Mutating a minibinder against a Sphingomonas ATPase

The target is an ATPase from Sphingomonas, possibly just one domain of it.

Target sequence: MGHIRFGSDQAVLAVVQGDRTDSVSRVILATPRTLFRTFMDAEMLASWRTPDEMTSRISHFEPSVGGGYSMLLRHGQDAPPTAGRTRTREDEIEVRFITLLPDELVVEEVHFLSLDPAFAEPMMLTTRLEPTRDGTKVTLTVSNVPSVMPADDHHDRLAAALRSLARLTE

Starting minibinder: GSIVFIKARVETPPDEAARQRLIEKVRRRAQAAAGEGDPPDRIVIIATREEIPILRFLRDEIPGVSFFQI

Structure prediction before any mutation:
């Protein structure tokens, strides 16, 4: 993190809060078709989008452009009470599929179900599938990431999701 | 309708007391994930090929339990 000069003015703090994009990639030893299909079934999606040792609930699953799903992620009781982006130990989101290009691209618009203004705007999660010699390069890119979400934690969650996707599909 | 997903880890077959604790843990996690909403239609336990035989008793004890193999 670079040096940030703080004045006594609120305007200076606002300038430091630019748009944030977080991105991770992994080459997975599976075809783009196999990887794309993991979005088309709630059980497959949950298996890699639910972090280890957590519980999730998926509702209203419609894998089509304009469709989507609701997802609640619940941390275990051993997690600190501050775990969770929506409530104590919970992340609750509504997702809409903006783009479904078979075997190439999935774009999801992600809304946190939170009254906190820091989470008022949706994030955009882009999953790009690029064939390589040995497999598929999968890139997760999230734009409009709220600045209150710690960058290291968010990168770790995205990387863990790709490891889980690899375990599901390889 | 809704589906609850639980990632479970188990290395050895549980004895009777451990089985009862696991049953209660799964019931509690499903209830907590439901919150004030309707109960889930299904509870899916995400587990490896080796873990599923160890956990299969949960299907007999808790309505709506099935397994997804990873």
């Amino acid at each position: 993190m670079g040096h940030i000069r703080f004045g006594s003015d609120q305007a200076v703090l606002a300038v430091v809060q630019g748009d944030r994009t977080d991105s991770v990639s992994r080459v997975i030893l599976a075809t783009p078709r196999t990887l794309f299909r993991t979005f088309m079934d709630a059980e497959m999606l949950a298996s890699w989008r639910t972090p280890d040792e957590m519980t999730s609930r998926i509702s209203h699953f419609e894998p089509s452009v304009g469709g989507g799903y609701s997802m609640l992620l619940r941390h275990g009781q051993d997690a600190p009470p501050t775990a969770g982006r929506t409530r104590t130990r919970e992340d609750e989101i509504e997702v809409r599929f903006i783009t479904l290009l078979p075997d190439e691209l999935v774009v999801e618009e992600v809304h946190f179900l939170s009254l906190d203004p820091a989470f008022a705007e949706p994030m955009m999660l882009t999953t790009r599938l690029e064939p390589t010699r040995d497999g598929t390069k999968v890139t997760l890119t999230v734009s409009n990431v709220p600045s209150v979400m710690p960058a290291d934690d968010h990168h770790d969650r995205l990387a863990a999701a790709l490891r889980s996707l690899a375990r599901l599909t390889e | 309708g809704s589906i609850v997903f639980i990632k479970a880890r188990v290395e050895t077959p549980p004895d009777e007391a451990a089985r009862q604790r696991l049953i209660e843990k799964v019931r509690r996690r499903a209830q907590a994930a439901a919150g004030e909403g309707d109960p889930p239609d299904r509870i899916v336990i995400i587990a490896t090929r080796e873990e599923i035989p160890i956990l299969r008793f949960l299907r007999d004890e808790i309505p709506g339990v099935s397994f997804f193999q990873i």

Every structure and binding outcome here comes from computational prediction, and none has been measured.

The first trial changes the binder's glutamine 31 to glutamate, and predicted affinity rises. This residue lies in the first helix and makes no steady contact with the target in either form. Elsewhere, binder Lys7 stops packing against target Ser47, which hardly explains a gain. The mutant becomes the incumbent.

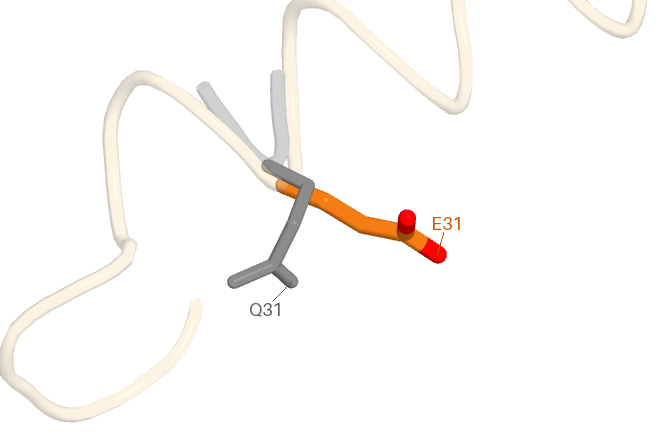
Glutamine 31 to glutamate, with no target residue near enough to draw; close-ups show old side chains in gray, new ones in orange and target residues in blue. The close-ups each come from a single predicted structure, whose polar contacts are dashed; the text follows the consensus of the predictions, so the two can differ.

Trial 2 combines serine 2 to aspartate, isoleucine 3 to threonine and phenylalanine 68 to leucine, and predicted binding is far weaker. In the incumbent's first strand, Ser2 rests against target Arg57 and Ser59, while Ile3 forms a backbone hydrogen bond with target Ile58. Phe68, on the third strand, lies against target Glu43, Met44, Ser47 and Leu168. The mutant cannot be placed reliably, and the three effects cannot be separated.

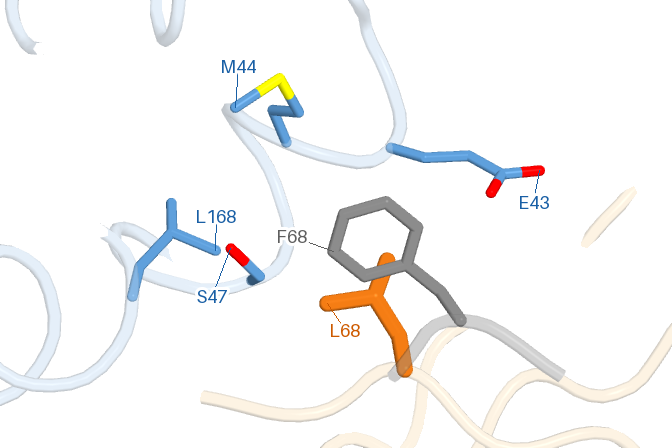
Phenylalanine 68 to leucine, beside target Glu43, Met44, Ser47 and Leu168.

Serine 2 to glutamate, valine 4 to serine and phenylalanine 5 to leucine, together in trial 3, are expected to reduce affinity sharply. Binder Val4 normally leans on target Arg57. Phe5 sets its ring against target Ala42, Glu43, Ala46 and Ile58, and its backbone pairs with target Ser56. No dependable complex emerges, perhaps because the strand has given up nonpolar surface on both faces.

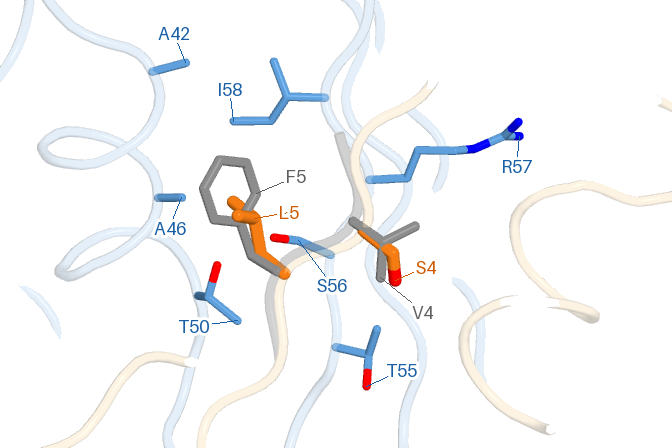
Phenylalanine 5 to leucine and valine 4 to serine, overlaid on the earlier pose near target Ala42, Ala46, Ser56, Arg57 and Ile58.

Trial 4 takes valine 4 to tyrosine, phenylalanine 5 to glutamate and alanine 32 to aspartate, giving a much poorer predicted binder. Its placement is uncertain. Binder Glu5 would bring a carboxylate to a largely nonpolar patch bordered by target Glu43, a plausible liability. But the binder residues that touched target Arg57 (Val4) and Arg74 (Ala32, in the first helix) change too.

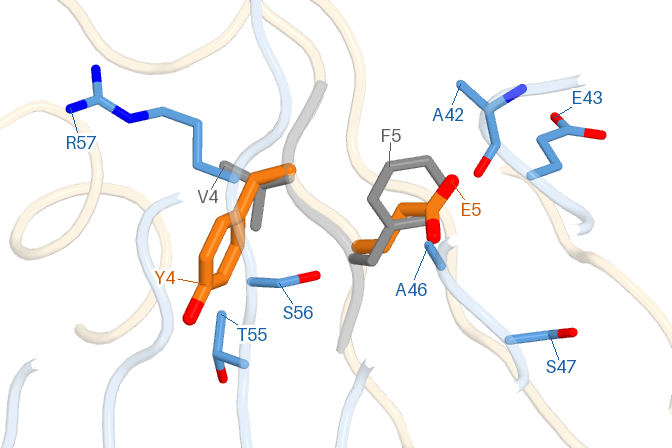
Phenylalanine 5 to glutamate and valine 4 to tyrosine, overlaid on the earlier pose near target Ala42, Glu43, Ala46 and Arg57.

With isoleucine 3 to threonine, valine 10 to proline and phenylalanine 68 to arginine in trial 5, predicted affinity falls. Binder Arg68 forms a salt bridge with target Glu43 but gives up the ring's contacts with Met44, Ser47 and Leu168. Thr3 loses the backbone bond to target Ile58, and loop position 10 stays clear of the target. The first strand seems to shift: binder Ser2 and Val4 leave target Arg57 and Phe5 leaves target Ala42, while binder Ile6 and Arg29 reach target Thr55 and Met54, respectively.

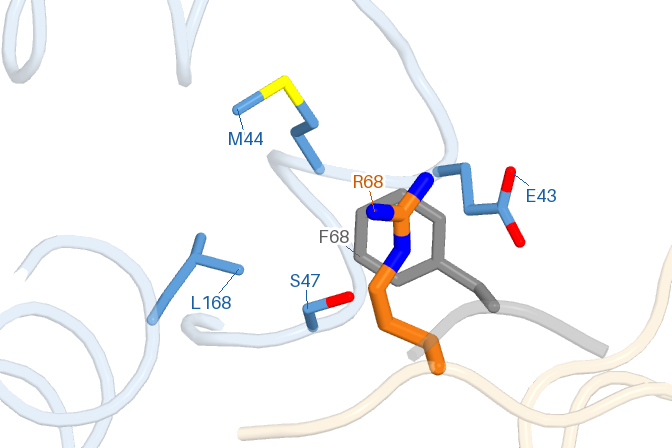
Phenylalanine 68 to arginine, with target Glu43, Met44, Ser47 and Leu168.

Trial 6 makes isoleucine 3 to threonine alone, which is predicted to diminish binding greatly. The backbone bond to target Ile58 survives, so the contacts do not account for the loss. Both residues suit a strand, but threonine is smaller and more polar, and might support the binder's own fold less well. The drop exceeds that of trial 5, a sign that these effects do not simply add.

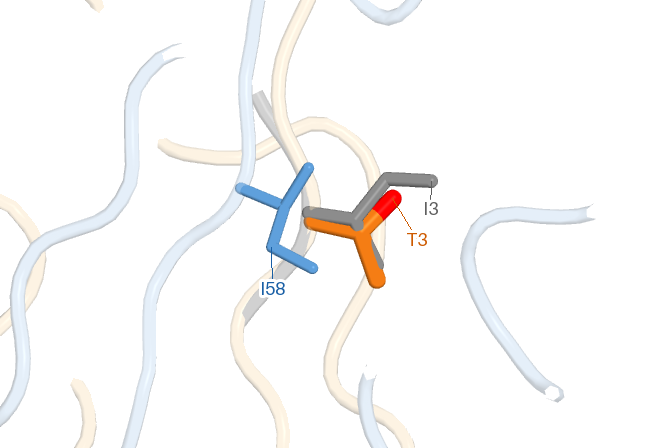
Isoleucine 3 to threonine, next to target Ile58.

Lysine 7 to glutamate, alanine 33 to lysine and alanine 34 to glycine make up trial 7, and predicted binding is much weaker. Binder Lys7, in the first strand, hydrogen-bonds to the backbone of target Ser47 and Thr50, forms a salt bridge with Asp52, and pairs its main chain with Glu53 and Met54. Glutamate would probably repel Asp52 and cannot donate those side-chain bonds. Binder Ala33 and Ala34 sit in the first helix by target Arg57, where an added lysine could also be unwelcome. The prediction finds no convincing arrangement.

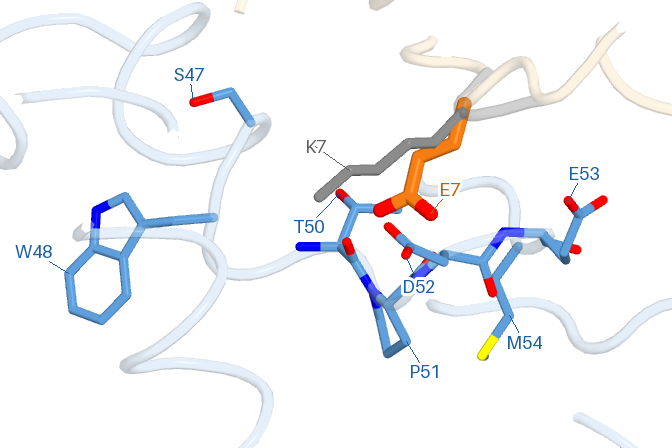
Lysine 7 to glutamate, overlaid on the earlier pose among target Ser47, Thr50, Asp52, Glu53 and Met54.

In trial 8, phenylalanine 5 to lysine alone sends predicted affinity steeply down. The binder no longer docks with any certainty. Although lysine might seem a partner for target Glu43, a flexible, charged chain is probably a poor substitute for a ring lying against target Ala42, Ala46 and Ile58.

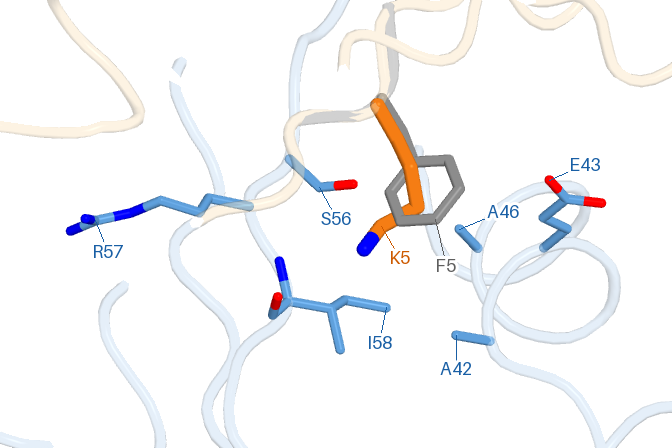
Lysine replacing phenylalanine 5, overlaid on the earlier pose near target Ala42, Glu43, Ala46 and Ile58.

Trial 9, valine 10 to proline alone, is expected to enhance affinity. Neither residue touches the target steadily. Nearby, binder Lys7 regains its packing on target Ser47 but loses its packing on Asp52 and its backbone bonds to Glu53 and Met54. Proline restricts the backbone and may steady the loop after the first strand, though the contacts do not establish this. The new incumbent carries Glu31 and Pro10.

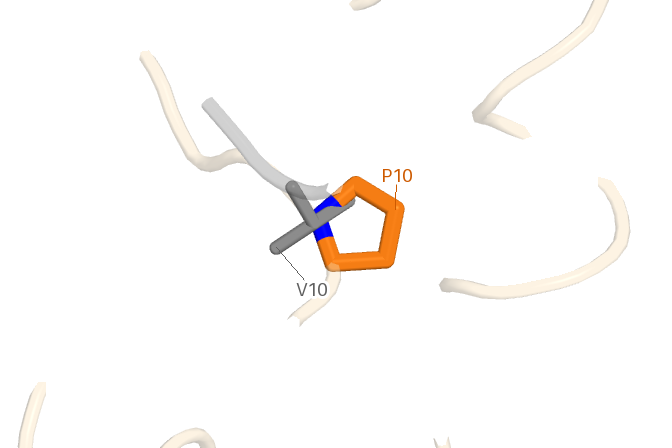
Valine 10 to proline, with no target residue close enough to show.

Changing phenylalanine 68 to lysine in trial 10 yields a far poorer predicted binder. The ring's packing on target Glu43, Met44, Ser47 and Leu168 gives way to an unreliable model. In this particular sequence, losing that broad nonpolar contact apparently outweighs any attraction between lysine and target Glu43.

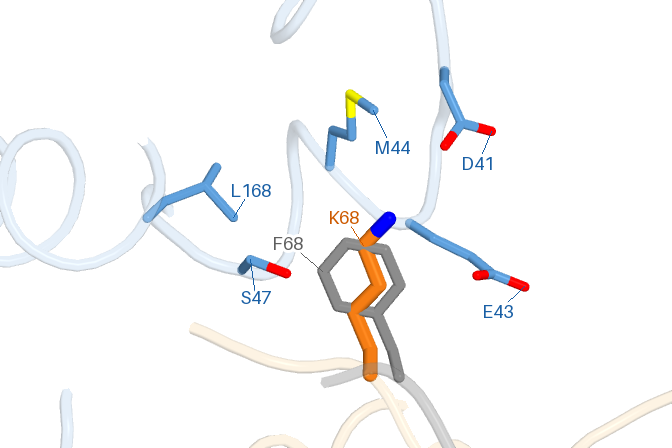
Phenylalanine 68 to lysine, near target Asp41, Glu43, Met44, Ser47 and Leu168.

Trial 11 brings together isoleucine 3 to valine, valine 4 to lysine and phenylalanine 68 to glycine, and predicted affinity falls a long way. No trustworthy complex is found. Binder Lys4 would put a positive charge where valine touched target Arg57, Val3 trims the residue paired with target Ile58, and Gly68 removes the ring while making its strand more flexible. Any of these could contribute.

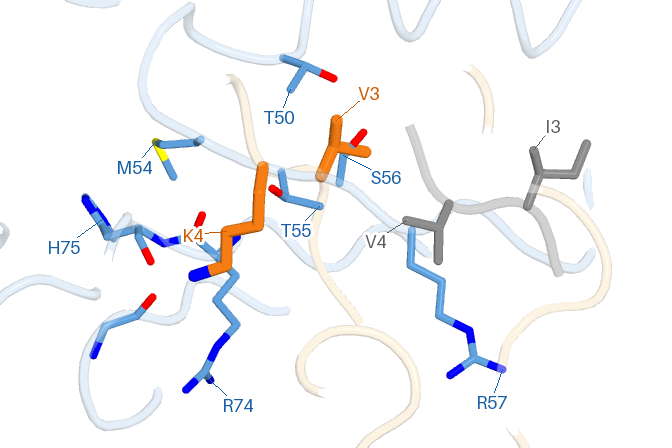
Isoleucine 3 to valine and valine 4 to lysine, overlaid on the earlier pose near target Thr55, Ser56, Arg57 and Arg74.

Alanine 8 to leucine, in trial 12, is predicted to diminish binding. This loop residue had no steady target contact, and leucine only grazes target Glu53, an acidic neighbor with little to offer it. Binder Lys7 trades its packing on target Ser47 for packing on Asp52 and restored backbone bonds to Glu53 and Met54. Evidently those bonds alone do not ensure a better prediction.

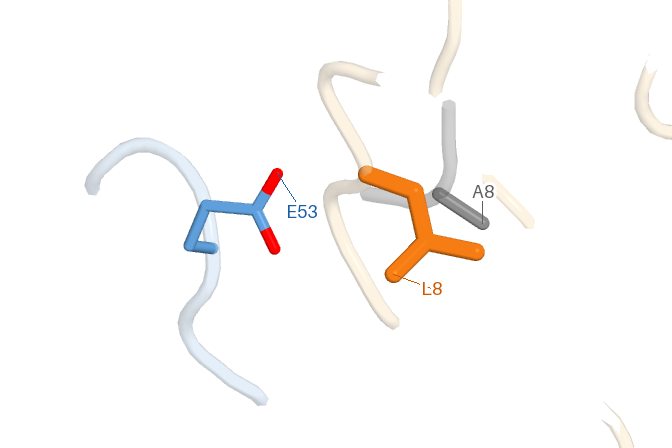
Alanine 8 to leucine, beside target Glu53.

Trial 13 turns glutamate 11 to tyrosine, and predicted binding is far weaker. Neither side chain at this loop position holds on to the target, so the effect is presumably indirect. Binder Arg9 gains packing on target Glu53, but Lys7 leaves target Ser47, Arg29 leaves target Thr55, and Ala33 loses its backbone hydrogen bond to target Arg57. The first helix may be seated less well.

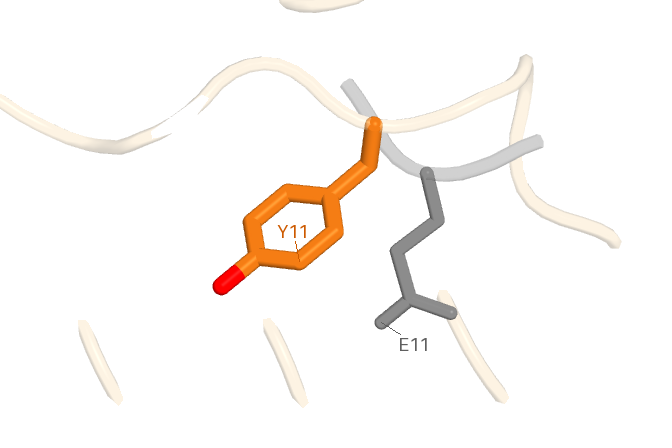
Glutamate 11 to tyrosine, with no target residue in drawing range.

After glutamate 51 to glutamine in trial 14, predicted affinity is essentially unchanged. The residue sits in a binder loop with no steady target contact, charged or neutral. A hydrogen bond appears between binder Arg29 and target Thr55 without evident benefit, and the incumbent stays.

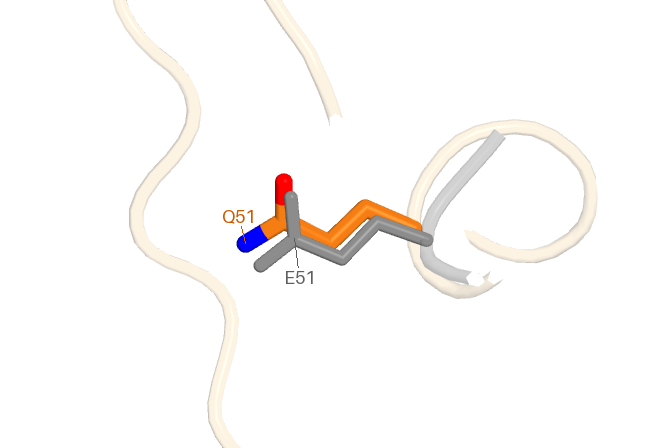
Glutamate 51 to glutamine, with no target residue nearby to draw.

Trial 15 makes phenylalanine 5 to leucine on its own, and this is expected to reduce affinity severely. Leucine keeps the nonpolar character, yet the binder again has no well-defined position. Taken with the lysine and glutamate variants, this suggests that the patch at target Ala42, Glu43, Ala46 and Ile58 needs the size and flat shape of the ring as well as its hydrophobicity.

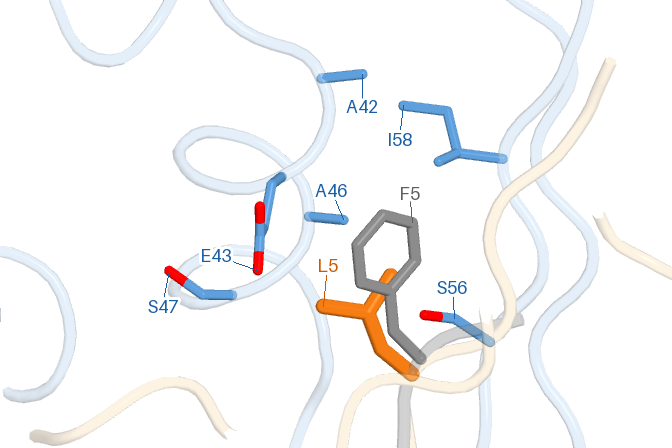
Phenylalanine 5 to leucine, among target Ala42, Glu43, Ala46, Ser56 and Ile58.

Lysine 7 to glutamate, arginine 42 to glutamate and isoleucine 46 to serine give a much poorer predicted binder in trial 16. The charge reversals put acids where the binder had salt bridges, from Lys7 to target Asp52 and from Arg42, on the second strand, to target Glu43. Ser46 also shrinks the side chain that rested on target Ser47. Repulsion is a reasonable reading of the uncertain model, although no mutation is isolated.

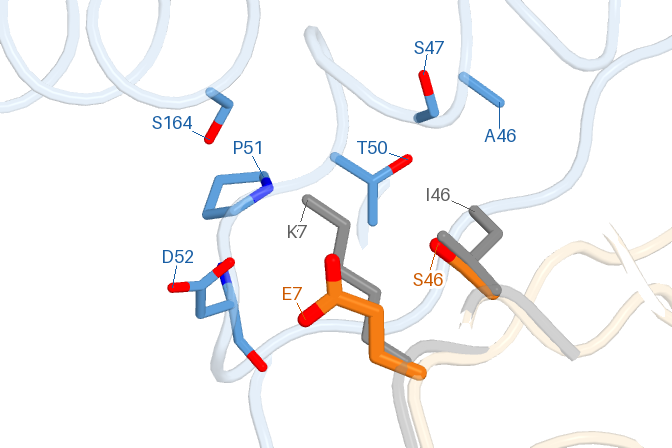
Lysine 7 to glutamate and isoleucine 46 to serine, overlaid on the earlier pose near target Ala46, Ser47, Thr50 and Asp52.

Trial 17 joins glutamate 51 to glutamine, phenylalanine 57 to proline and phenylalanine 68 to lysine, and the combination is predicted to boost binding greatly. Binder positions 51 and 57, the latter in the second helix, make no steady target contact before or after. Lys68 only brushes target Glu43, Met44, Ser47 and Leu168. Binder Lys7 recovers its packing on target Asp52 and its backbone bonds to Glu53 and Met54, while leaving Ser47. Binder Arg29 and Ala32 stop packing on target Thr55 and Arg74, respectively.

These shifts do not explain so large a gain. Alone, Gln51 was neutral and Lys68 very costly in the predictions, and Pro57 was never tried separately. Proline might reshape the second helix so that the ring at 68 becomes dispensable, but the credit belongs to the combination, which becomes the incumbent.

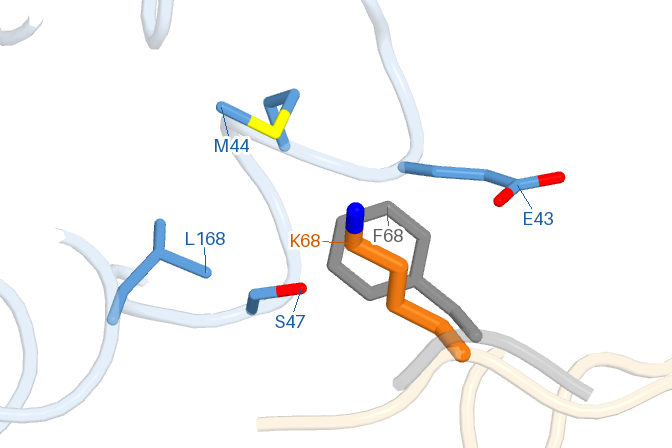
Phenylalanine 68 to lysine, shown with target Glu43, Met44, Ser47 and Leu168.

This is the best design of the run, a far better predicted binder than the start, with a confidently modelled interface. It carries Pro10, Glu31, Gln51, Pro57 and Lys68.

Final sequence: GSIVFIKARPETPPDEAARQRLIEKVRRRAEAAAGEGDPPDRIVIIATREQIPILRPLRDEIPGVSFKQI

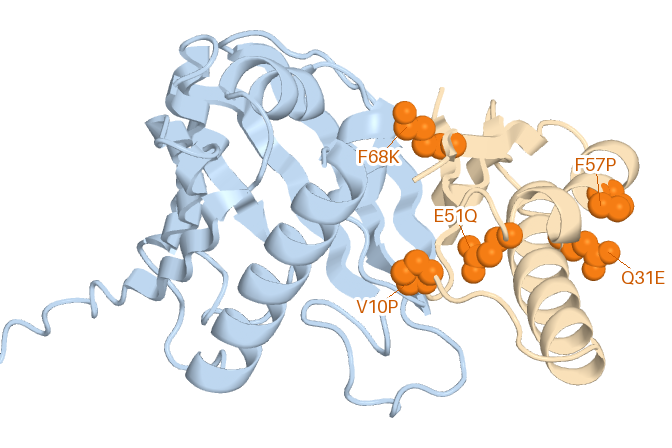
The final complex, with the target in pale blue, the binder in pale orange and side chains that differ from the start as orange spheres.

The predictions favor a binder whose first strand pairs with the target's backbone at Glu53, Met54, Ser56 and Ile58. Along that strand they favor phenylalanine at 5 for the patch around target Ala42, Ala46 and Ile58, and isoleucine at 3. Valine at 4 against target Arg57 and lysine at 7 against target Asp52 also look worth keeping, though neither was mutated alone.

Around this strand, the final model matches charges: binder Arg42 meets target Glu43, Lys25 and Arg29 meet target Glu53, and Glu36 meets target Arg57 and Arg74. Nonpolar contact comes from binder Ile46 on target Ala46 and Ser47, and from Pro10, which now reaches target Arg167.

The predictions disfavor leucine or a charge at binder position 5, threonine at 3, leucine at 8, tyrosine at 11, and combinations that put acids opposite target Asp52 or Glu43. Position 68 depends on context, since losing its ring is favored only with lysine there alongside Gln51 and Pro57. Every improvement involved a residue with no steady target contact at the time, so the predictions favor keeping the first strand intact and varying the scaffold around it.